# A helical minibinder against the serine-protein kinase RsbW

The starting design was a 65-residue minibinder that sat with its first two helices against a largely helical surface of the serine-protein kinase RsbW from Aneurinibacillus. All structures and outcomes described here came from computation, and none was measured in an experiment.

Target sequence, possibly a single domain of the protein: MNHTDVRKYTITKKLDICQVLDITGEVARSAGFTSKESLLLCLAAEEACTNAYEYITQNGQENFHMYWMIFPDRLVMEVTEPGDCFSITLRQETNDQSRGRGIQLILNIMDEVRLNFTKSSLSVVMEKRKVGIPI

Starting design: NREKLLKQLEFYFELFDFGVKYYPRKIKENPENAEEYIKEFKEFVEEVEEDISSIIRKLEEVLKQ

Folding the sequences together gives this model.
Amino acid sequence: MNHTDVRKYTITKKLDICQVLDITGEVARSAGFTSKESLLLCLAAEEACTNAYEYITQNGQENFHMYWMIFPDRLVMEVTEPGDCFSITLRQETNDQSRGRGIQLILNIMDEVRLNFTKSSLSVVMEKRKVGIPI
Amino acid sequence: NREKLLKQLEFYFELFDFGVKYYPRKIKENPENAEEYIKEFKEFVEEVEEDISSIIRKLEEVLKQ
């Protein structure tokens, strides 16, 4: 009851990231973000999904998931991939210098980025507040 | 400072590169809505150009000392 809509999409192939961009654009517009903000959200979603796609490909996993959660004052996007804390940490240490984009691009776009771990998964949770909406 | 301005410029070039791939795809895939996507693309180009020009002017000021 804390949000008006939740959407889920499963990414299996690299081409599925194009669908993530289409969904993100639709969700951002319905939430009332400007065209520029919507494009920025798509860029952040692409970066997060590309990172997750490279991880699952390198580690032989079949898929990962993207979620969109619309709140009255913000959009939350979540990318959930299989893996444990050790595997994710090792991946980040080996890949930080080779990408040129990394998490910094996402941090430049989103108001908040959190990492949630379980025994078998890592979630990257990204939050963007609507412009001009205070607490 | 100069390093912060250069990083901002890099960010906007990344955004521009993304948008020039994104909008032509949307236009091609959505012929019934192509006019609206073309309008959005034009607005995108204008806004990014303005932002980049502003950063470049700030860099010029820093280099003048």
């Amino acid at each position: 009851m804390n949000h008006t809509d939740v959407r889920k999409y499963t990414i299996t192939k690299k081409l599925d990231i194009c669908q993530v961009l289409d969904i993100t654009g639709e969700v951002a517009r319905s939430a009332g973000f400007t065209s520029k903000e919507s494009l920025l959200l798509c860029l952040a979603a692409e970066e997060a999904c590309t990172n997750a796609y490279e991880y699952i490909t390198q580690n032989g996993q079949e898929n990962f998931h993207m979620y969109w959660m619309i709140f009255p004052d913000r959009l939350v996007m979540e990318v959930t991939e299989p893996g444990d804390c050790f595997s994710i940490t090792l991946r980040q240490e080996t890949n930080d210098q080779s990408r040129g984009r990394g998490i910094q691009l996402i941090l430049n776009i989103m108001d908040e980025v959190r990492l949630n771990f379980t025994k078998s998964s890592l979630s990257v949770v990204m939050e963007k507040r609507k412009v001009g909406i205070p607490i | 400072n100069r390093e912060k301005l250069l990083k901002q410029l890099e960010f906007y070039f990344e955004l521009f590169d993304f948008g020039v791939k994104y909008y032509p795809r949307k236009i091609k895939e959505n012929p019934e809505n192509a006019e609206e996507y073309i309008k959005e693309f034009k607005e995108f180009v204008e806004e990014v150009e303005e932002d980049i020009s502003s950063i470049i002017r700030k860099l010029e000021e820093v280099l003048k000392q």

The binder's first helix supplied most of the hydrophobic contact, laying Phe11, Leu15, Phe18, Tyr22 and Tyr23 along a strip that included target Leu39, Leu40 and Leu43. From the second helix, Phe44 also reached target Leu39. Salt bridges bordered this strip, joining binder Glu14 to target Arg101, binder Arg25 and Lys26 to target Asp22, binder Glu40 to target Arg29, and binder Asp51 to target Lys36.

Each variant was built on, and compared with, the best design up to that point, called the template. Swaps always refer to binder positions.

## Y23L

Binder Tyr23, on the first helix, rested against target Leu39 and was replaced by leucine. The variant was a far poorer predicted binder, with no reliable placement on the target. Leucine is hydrophobic but shorter and branched, so the position may have needed the reach or flat face of a ring.

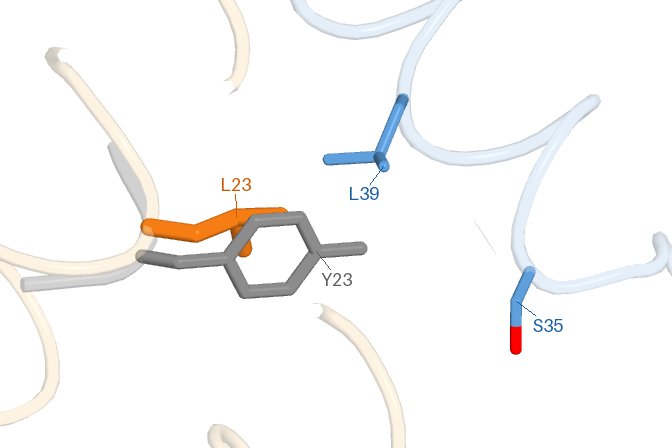
The Y23L swap near target Ser35 and Leu39, with the old side chain in gray, the new one in orange and target residues in blue. Each close-up shows one of several predicted models, with close polar atoms joined by dashes; a bond that most other predictions lack is treated as absent in the text.

## L15M and Y23V

Binder Leu15, which lay against target Leu39, Leu40 and Leu43, became methionine, while Tyr23, beside target Leu39, became valine. The modelled interface deteriorated sharply, and no dependable complex emerged. Losing the ring at position 23 again could have been enough, so methionine could not be judged separately.

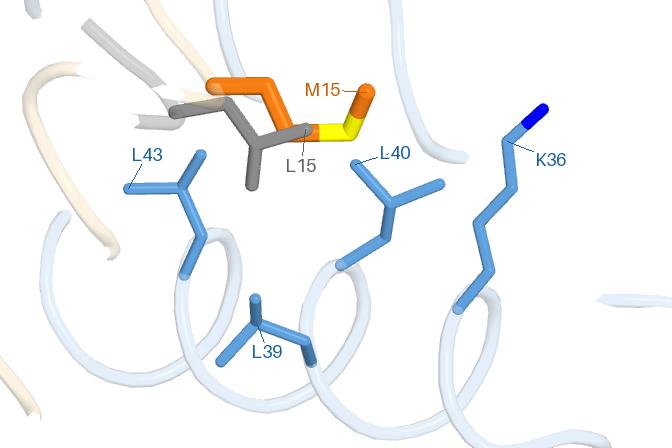
The L15M swap with target Lys36, Leu39, Leu40 and Leu43.

## F18K, R25L and K26V

Binder Phe18 nestled among target Leu21, Leu39, Cys42, Leu43 and Glu46. Arg25 and Lys26 both paired with target Asp22, and Arg25 also touched target Cys18. Replacing them with lysine, leucine and valine was predicted to diminish binding greatly. The binder's position became uncertain, plausibly because a charge entered a mostly nonpolar pocket just as the salt bridges were removed.

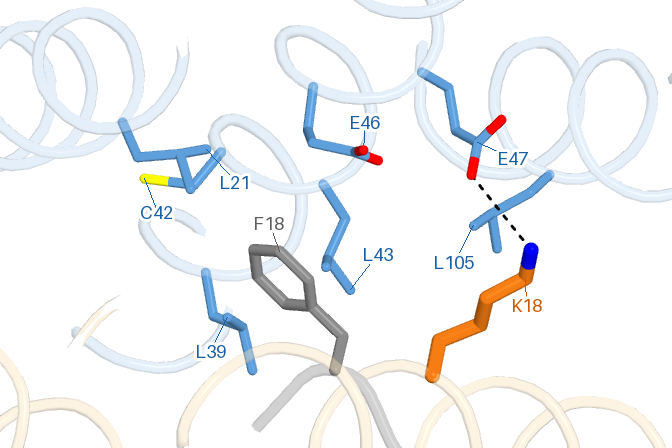
The F18K swap among target Leu21, Leu39, Cys42, Leu43 and Glu46.

## F11L, L15W and Y23F

Binder Phe11, which covered target Leu40, Leu105, Asn108 and Ile109, shrank to leucine. Leu15 grew to tryptophan over the target's leucine strip, and Tyr23 lost its hydroxyl next to target Leu39. This was a much poorer predicted binder, without a trustworthy bound structure. All three residues stayed hydrophobic, suggesting that shape or the hydroxyl mattered, though no single swap could be blamed.

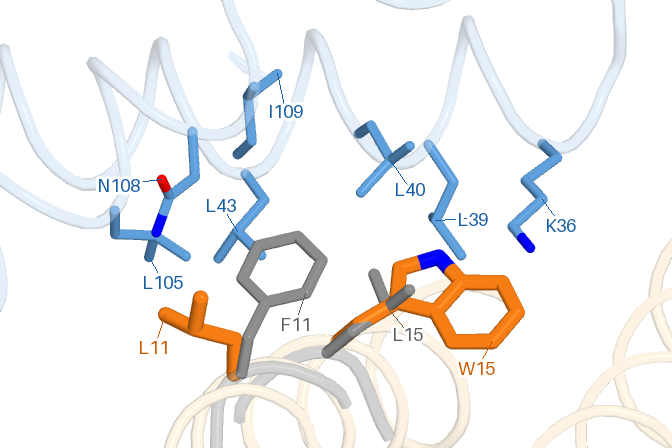
The L15W and F11L swaps with target Leu39, Leu40, Leu43, Leu105 and Ile109.

## F11Y, E14Y and D51Q

Tyrosine replaced both binder Phe11, in the patch around target Leu105, and Glu14, the partner of target Arg101. Glutamine replaced Asp51, the second-helix partner of target Lys36. The modelled interface deteriorated severely, leaving no credible docking. Lost charge pairing, a poorly accommodated hydroxyl or crowding by the added ring could each have contributed.

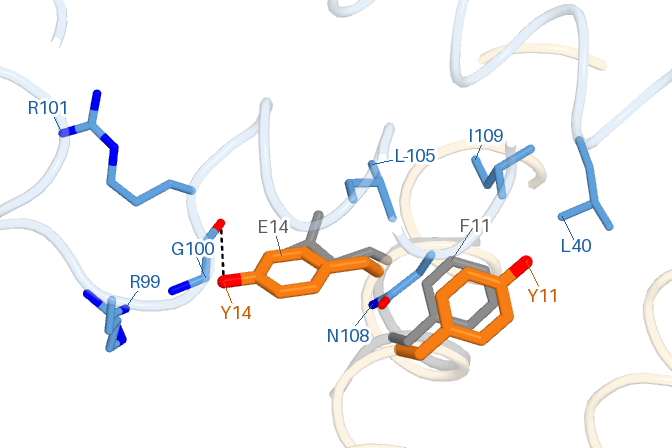
The F11Y and E14Y swaps near target Leu40, Arg101, Leu105, Asn108 and Ile109.

## E3L, F11A and F13G

Binder Glu3 and Phe13, on the first helix, had no lasting contact with the target and became leucine and glycine. Phe11 was cut back to alanine. Together the swaps were predicted to diminish binding heavily, and the complex could not be placed with confidence. Uncovering target Leu40, Leu105 and Ile109 was the likeliest cause, as only Phe11 had been part of the interface.

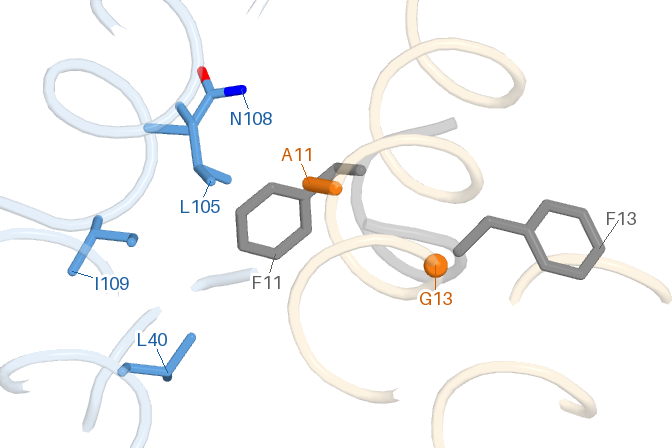
The F11A and F13G swaps, with target Leu40, Leu105, Asn108 and Ile109.

## L15F

Binder Leu15, set against target Leu39, Leu40 and Leu43, was changed to phenylalanine on its own. The result was a far better predicted binder and became the template. Phe15 kept those contacts and extended to target Lys36. Its broad ring probably filled the space more completely, and the hydrocarbon stretch of a lysine makes a good surface for an aromatic face.

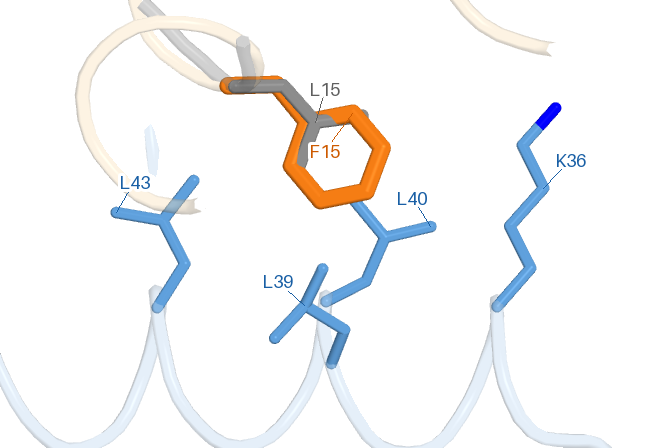
The L15F swap against target Lys36, Leu39, Leu40 and Leu43.

## E14A

In the new template, binder Glu14 leaned on target Leu105 rather than pairing with target Arg101. Trimming it to alanine left predicted binding essentially unchanged, and the template was retained. Ala14 still touched target Leu105, which suggested that the carboxylate added little here.

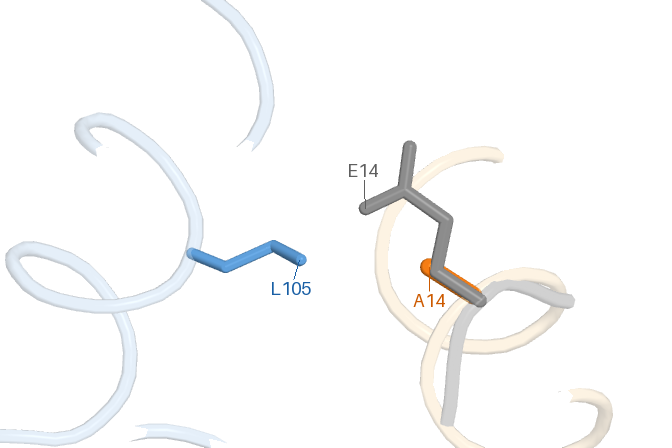
The E14A swap beside target Leu105.

## Y23W and E40D

Binder Tyr23, on target Leu39, was enlarged to tryptophan. Glu40, on the second helix and now only brushing target Arg29 and Ser35, was shortened to aspartate. The modelled interface held steady, so neither swap was kept. Trp23 grazed target Arg29 and Leu39, and Asp40 made only faint contact with Arg29. A larger ring seemed tolerable on this template but found no snug fit.

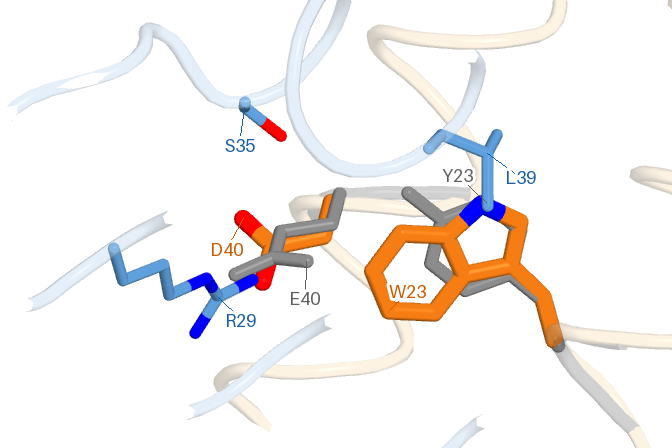
The Y23W and E40D swaps near target Arg29, Ser35 and Leu39.

## E14P, Y22N and Y23L

Proline replaced binder Glu14 next to target Leu105. Asparagine replaced Tyr22, which by then lay on target Leu21 and Leu39, and leucine replaced Tyr23, also on Leu39. Predicted binding diminished drastically, with no convincing bound arrangement. Proline tends to disrupt a helix, and removing both rings probably exposed target Leu39 as well.

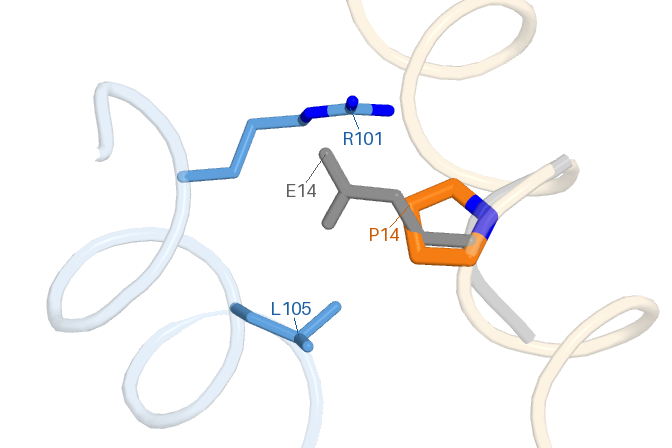
The E14P swap near target Arg101 and Leu105.

## P24S and F44A

Binder Pro24, in the first helix and without steady target contact, became serine. Phe44, which reached from the second helix to target Leu39, became alanine. The modelled interface improved, and both swaps entered the template.

Ser24 stayed out of the interface, while Ala44 settled against target Ser35 and Lys36. Binder Tyr22 gained contact with target Cys42, binder Glu40 with target Arg29, and binder Phe41 with target Leu39, although Phe15 lost touch with target Leu43. The smaller side chain may have let the second helix sit closer, and removing proline may have relaxed the first, but the two effects were not separated.

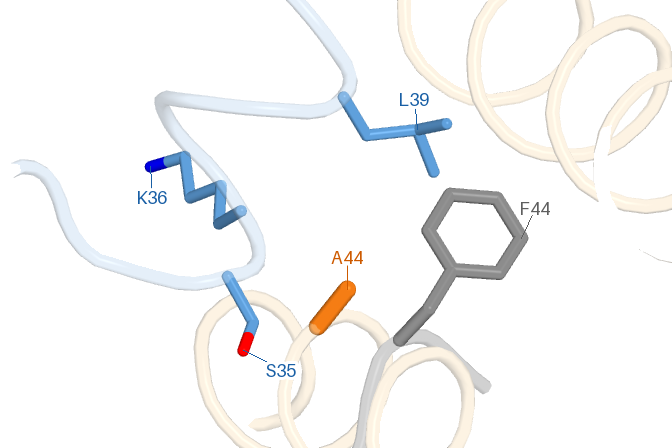
The F44A swap with target Ser35, Lys36 and Leu39, the old binder laid onto the new pose.

## N30D and E40Q

Binder Asn30, a loop residue with no regular target partner, became aspartate. Glu40, which now lay along target Arg29 and formed a salt bridge with it, became glutamine. The variant was neither a better nor a poorer predicted binder, and the template stayed. Asp30 remained uninvolved, and Gln40 kept the packing without the charge, so the salt bridge appeared dispensable.

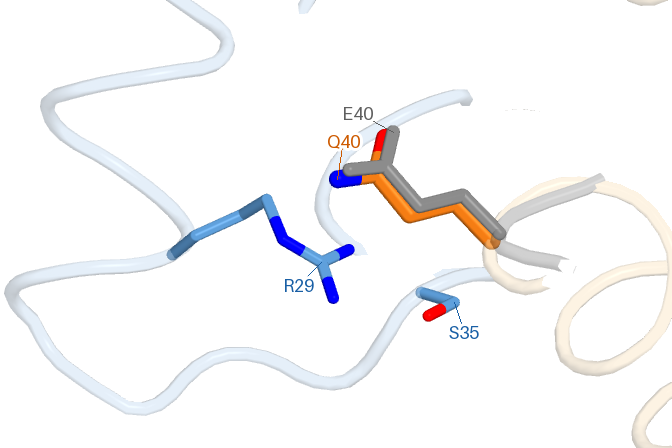
The E40Q swap beside target Arg29 and Ser35.

## E14I, E40Q and E49G

Isoleucine replaced binder Glu14 at target Leu105, glutamine replaced Glu40 at target Arg29, and glycine replaced Glu49, a second-helix residue outside the interface. Predicted binding stayed about level, and nothing was carried forward. Ile14 still met target Leu105, Gln40 both packed and hydrogen-bonded with target Arg29, and Gly49 found no partner. Binder Glu47 lost a hydrogen bond to the backbone of target Ser35. These changes were apparently minor or offset one another.

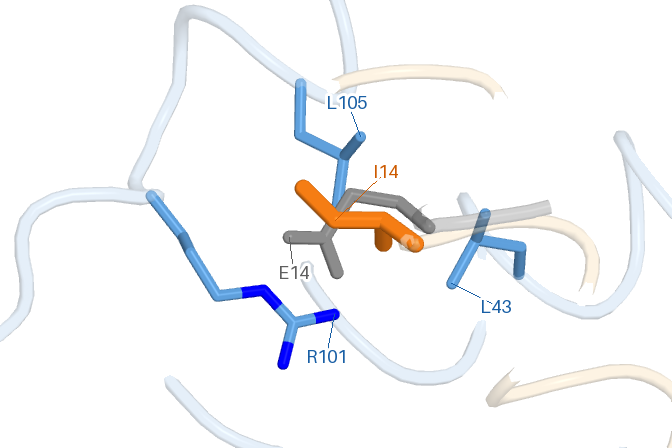
The E14I swap near target Leu43, Arg101 and Leu105.

## Y12R

Binder Tyr12, on the first helix, only skimmed target Lys36 and was exchanged for arginine. This made a poorer predicted binder, which was set aside. Arg12 had no persistent target contact, and binder Glu47 again lost its bond to the backbone of target Ser35. That loss had been tolerated in the previous variant, so the contacts did not fully explain the result. Repulsion from target Lys36 was one possibility.

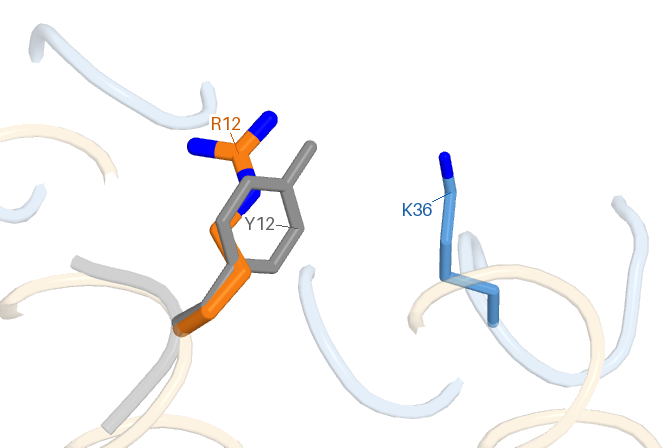
The Y12R swap near target Lys36.

## Y23E, A44Q and E47N

Binder Tyr23, on target Leu39, became glutamate, and Ala44, close against target Ser35 and Lys36, became glutamine. Asparagine replaced Glu47, which had packed on target Thr34 and Lys36 and hydrogen-bonded to Thr34 and the backbone of Ser35 and Lys36. The modelled interface deteriorated badly, and no reliable complex was found. A charge beside a leucine, extra bulk in a tight spot and a shortened hydrogen-bonding side chain were all plausible causes.

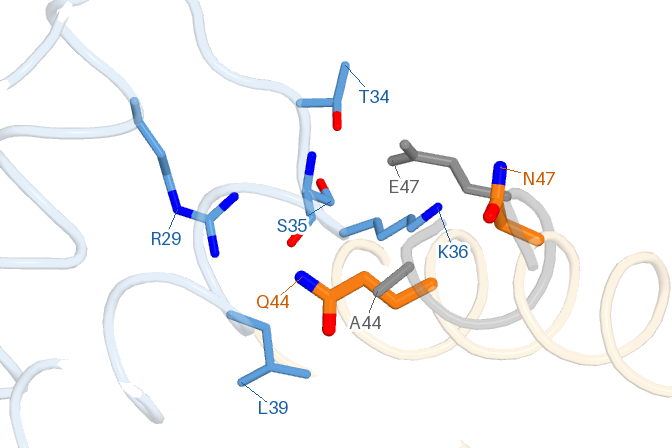
The E47N and A44Q swaps near target Thr34, Ser35, Lys36 and Leu39, the variant laid onto the earlier design's pose.

## F13G, E40Q and V48A

Binder Phe13, which had no steady target contact, became glycine. Glu40, paired with target Arg29, became glutamine, and Val48, resting on target Lys36 from the second helix, became alanine. The combination was predicted to boost binding, and all three swaps were kept.

Gly13 remained outside the interface, Gln40 lay on target Arg29, and Ala48 only just reached target Lys36. E40Q had appeared twice in variants that made no difference, which pointed tentatively to the other swaps. Less bulk near target Lys36 may have helped, but no new contact accounted for the gain.

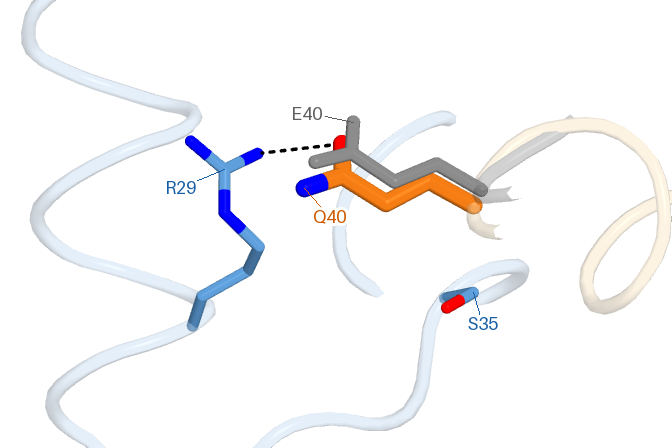
The E40Q swap with target Arg29 and Ser35.

## The resulting design

The best design overall carried F13G, L15F, P24S, E40Q, F44A and V48A. It was a far better predicted binder than the starting design, and its interface was modelled with confidence.

Final design: NREKLLKQLEFYGEFFDFGVKYYSRKIKENPENAEEYIKQFKEAVEEAEEDISSIIRKLEEVLKQ

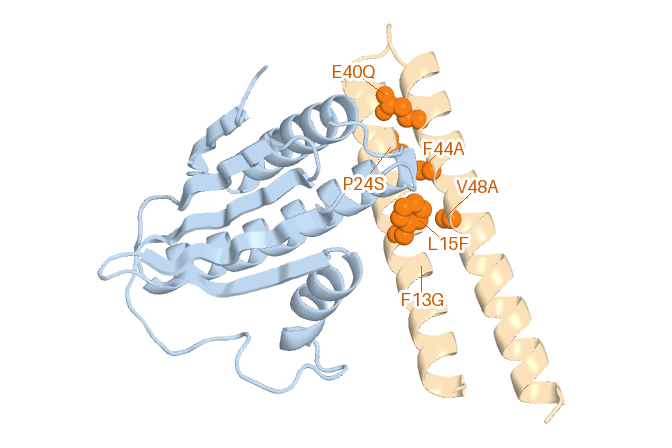
The whole final complex, with the target in pale blue, the binder in pale orange and side chains that differ from the start as orange spheres.

## What the predictions favored

The predictions favored a row of aromatic side chains on the binder's first helix. Phe11 covered target Leu40, Leu105 and Ile109, Phe15 spanned target Lys36, Leu39 and Leu40, and Phe18 filled the pocket around target Leu21, Cys42 and Leu43. Binder Tyr22 and Tyr23, joined by Phe41 from the second helix, enclosed target Leu39. The clearest evidence came from single swaps, which favored phenylalanine over leucine at position 15 and tyrosine over leucine at 23.

On the second helix, the favored designs had small residues at 44 and 48, facing the region of target Ser35 and Lys36, although those swaps always came with others. Polar contacts framed the site. Binder Glu43 hydrogen-bonded to target Ser35, binder Glu47 to target Thr34 and the Lys36 backbone, and salt bridges joined binder Asp51 to target Lys36 and binder Arg25 and Lys26 to target Asp22. Positions 14 and 40 were permissive and did not appear to need a charge.

The predictions argued against arginine at binder position 12 and, less directly, against smaller or charged replacements for the interface rings, proline at 14, and combining a bulkier residue at 44 with a shorter one at 47.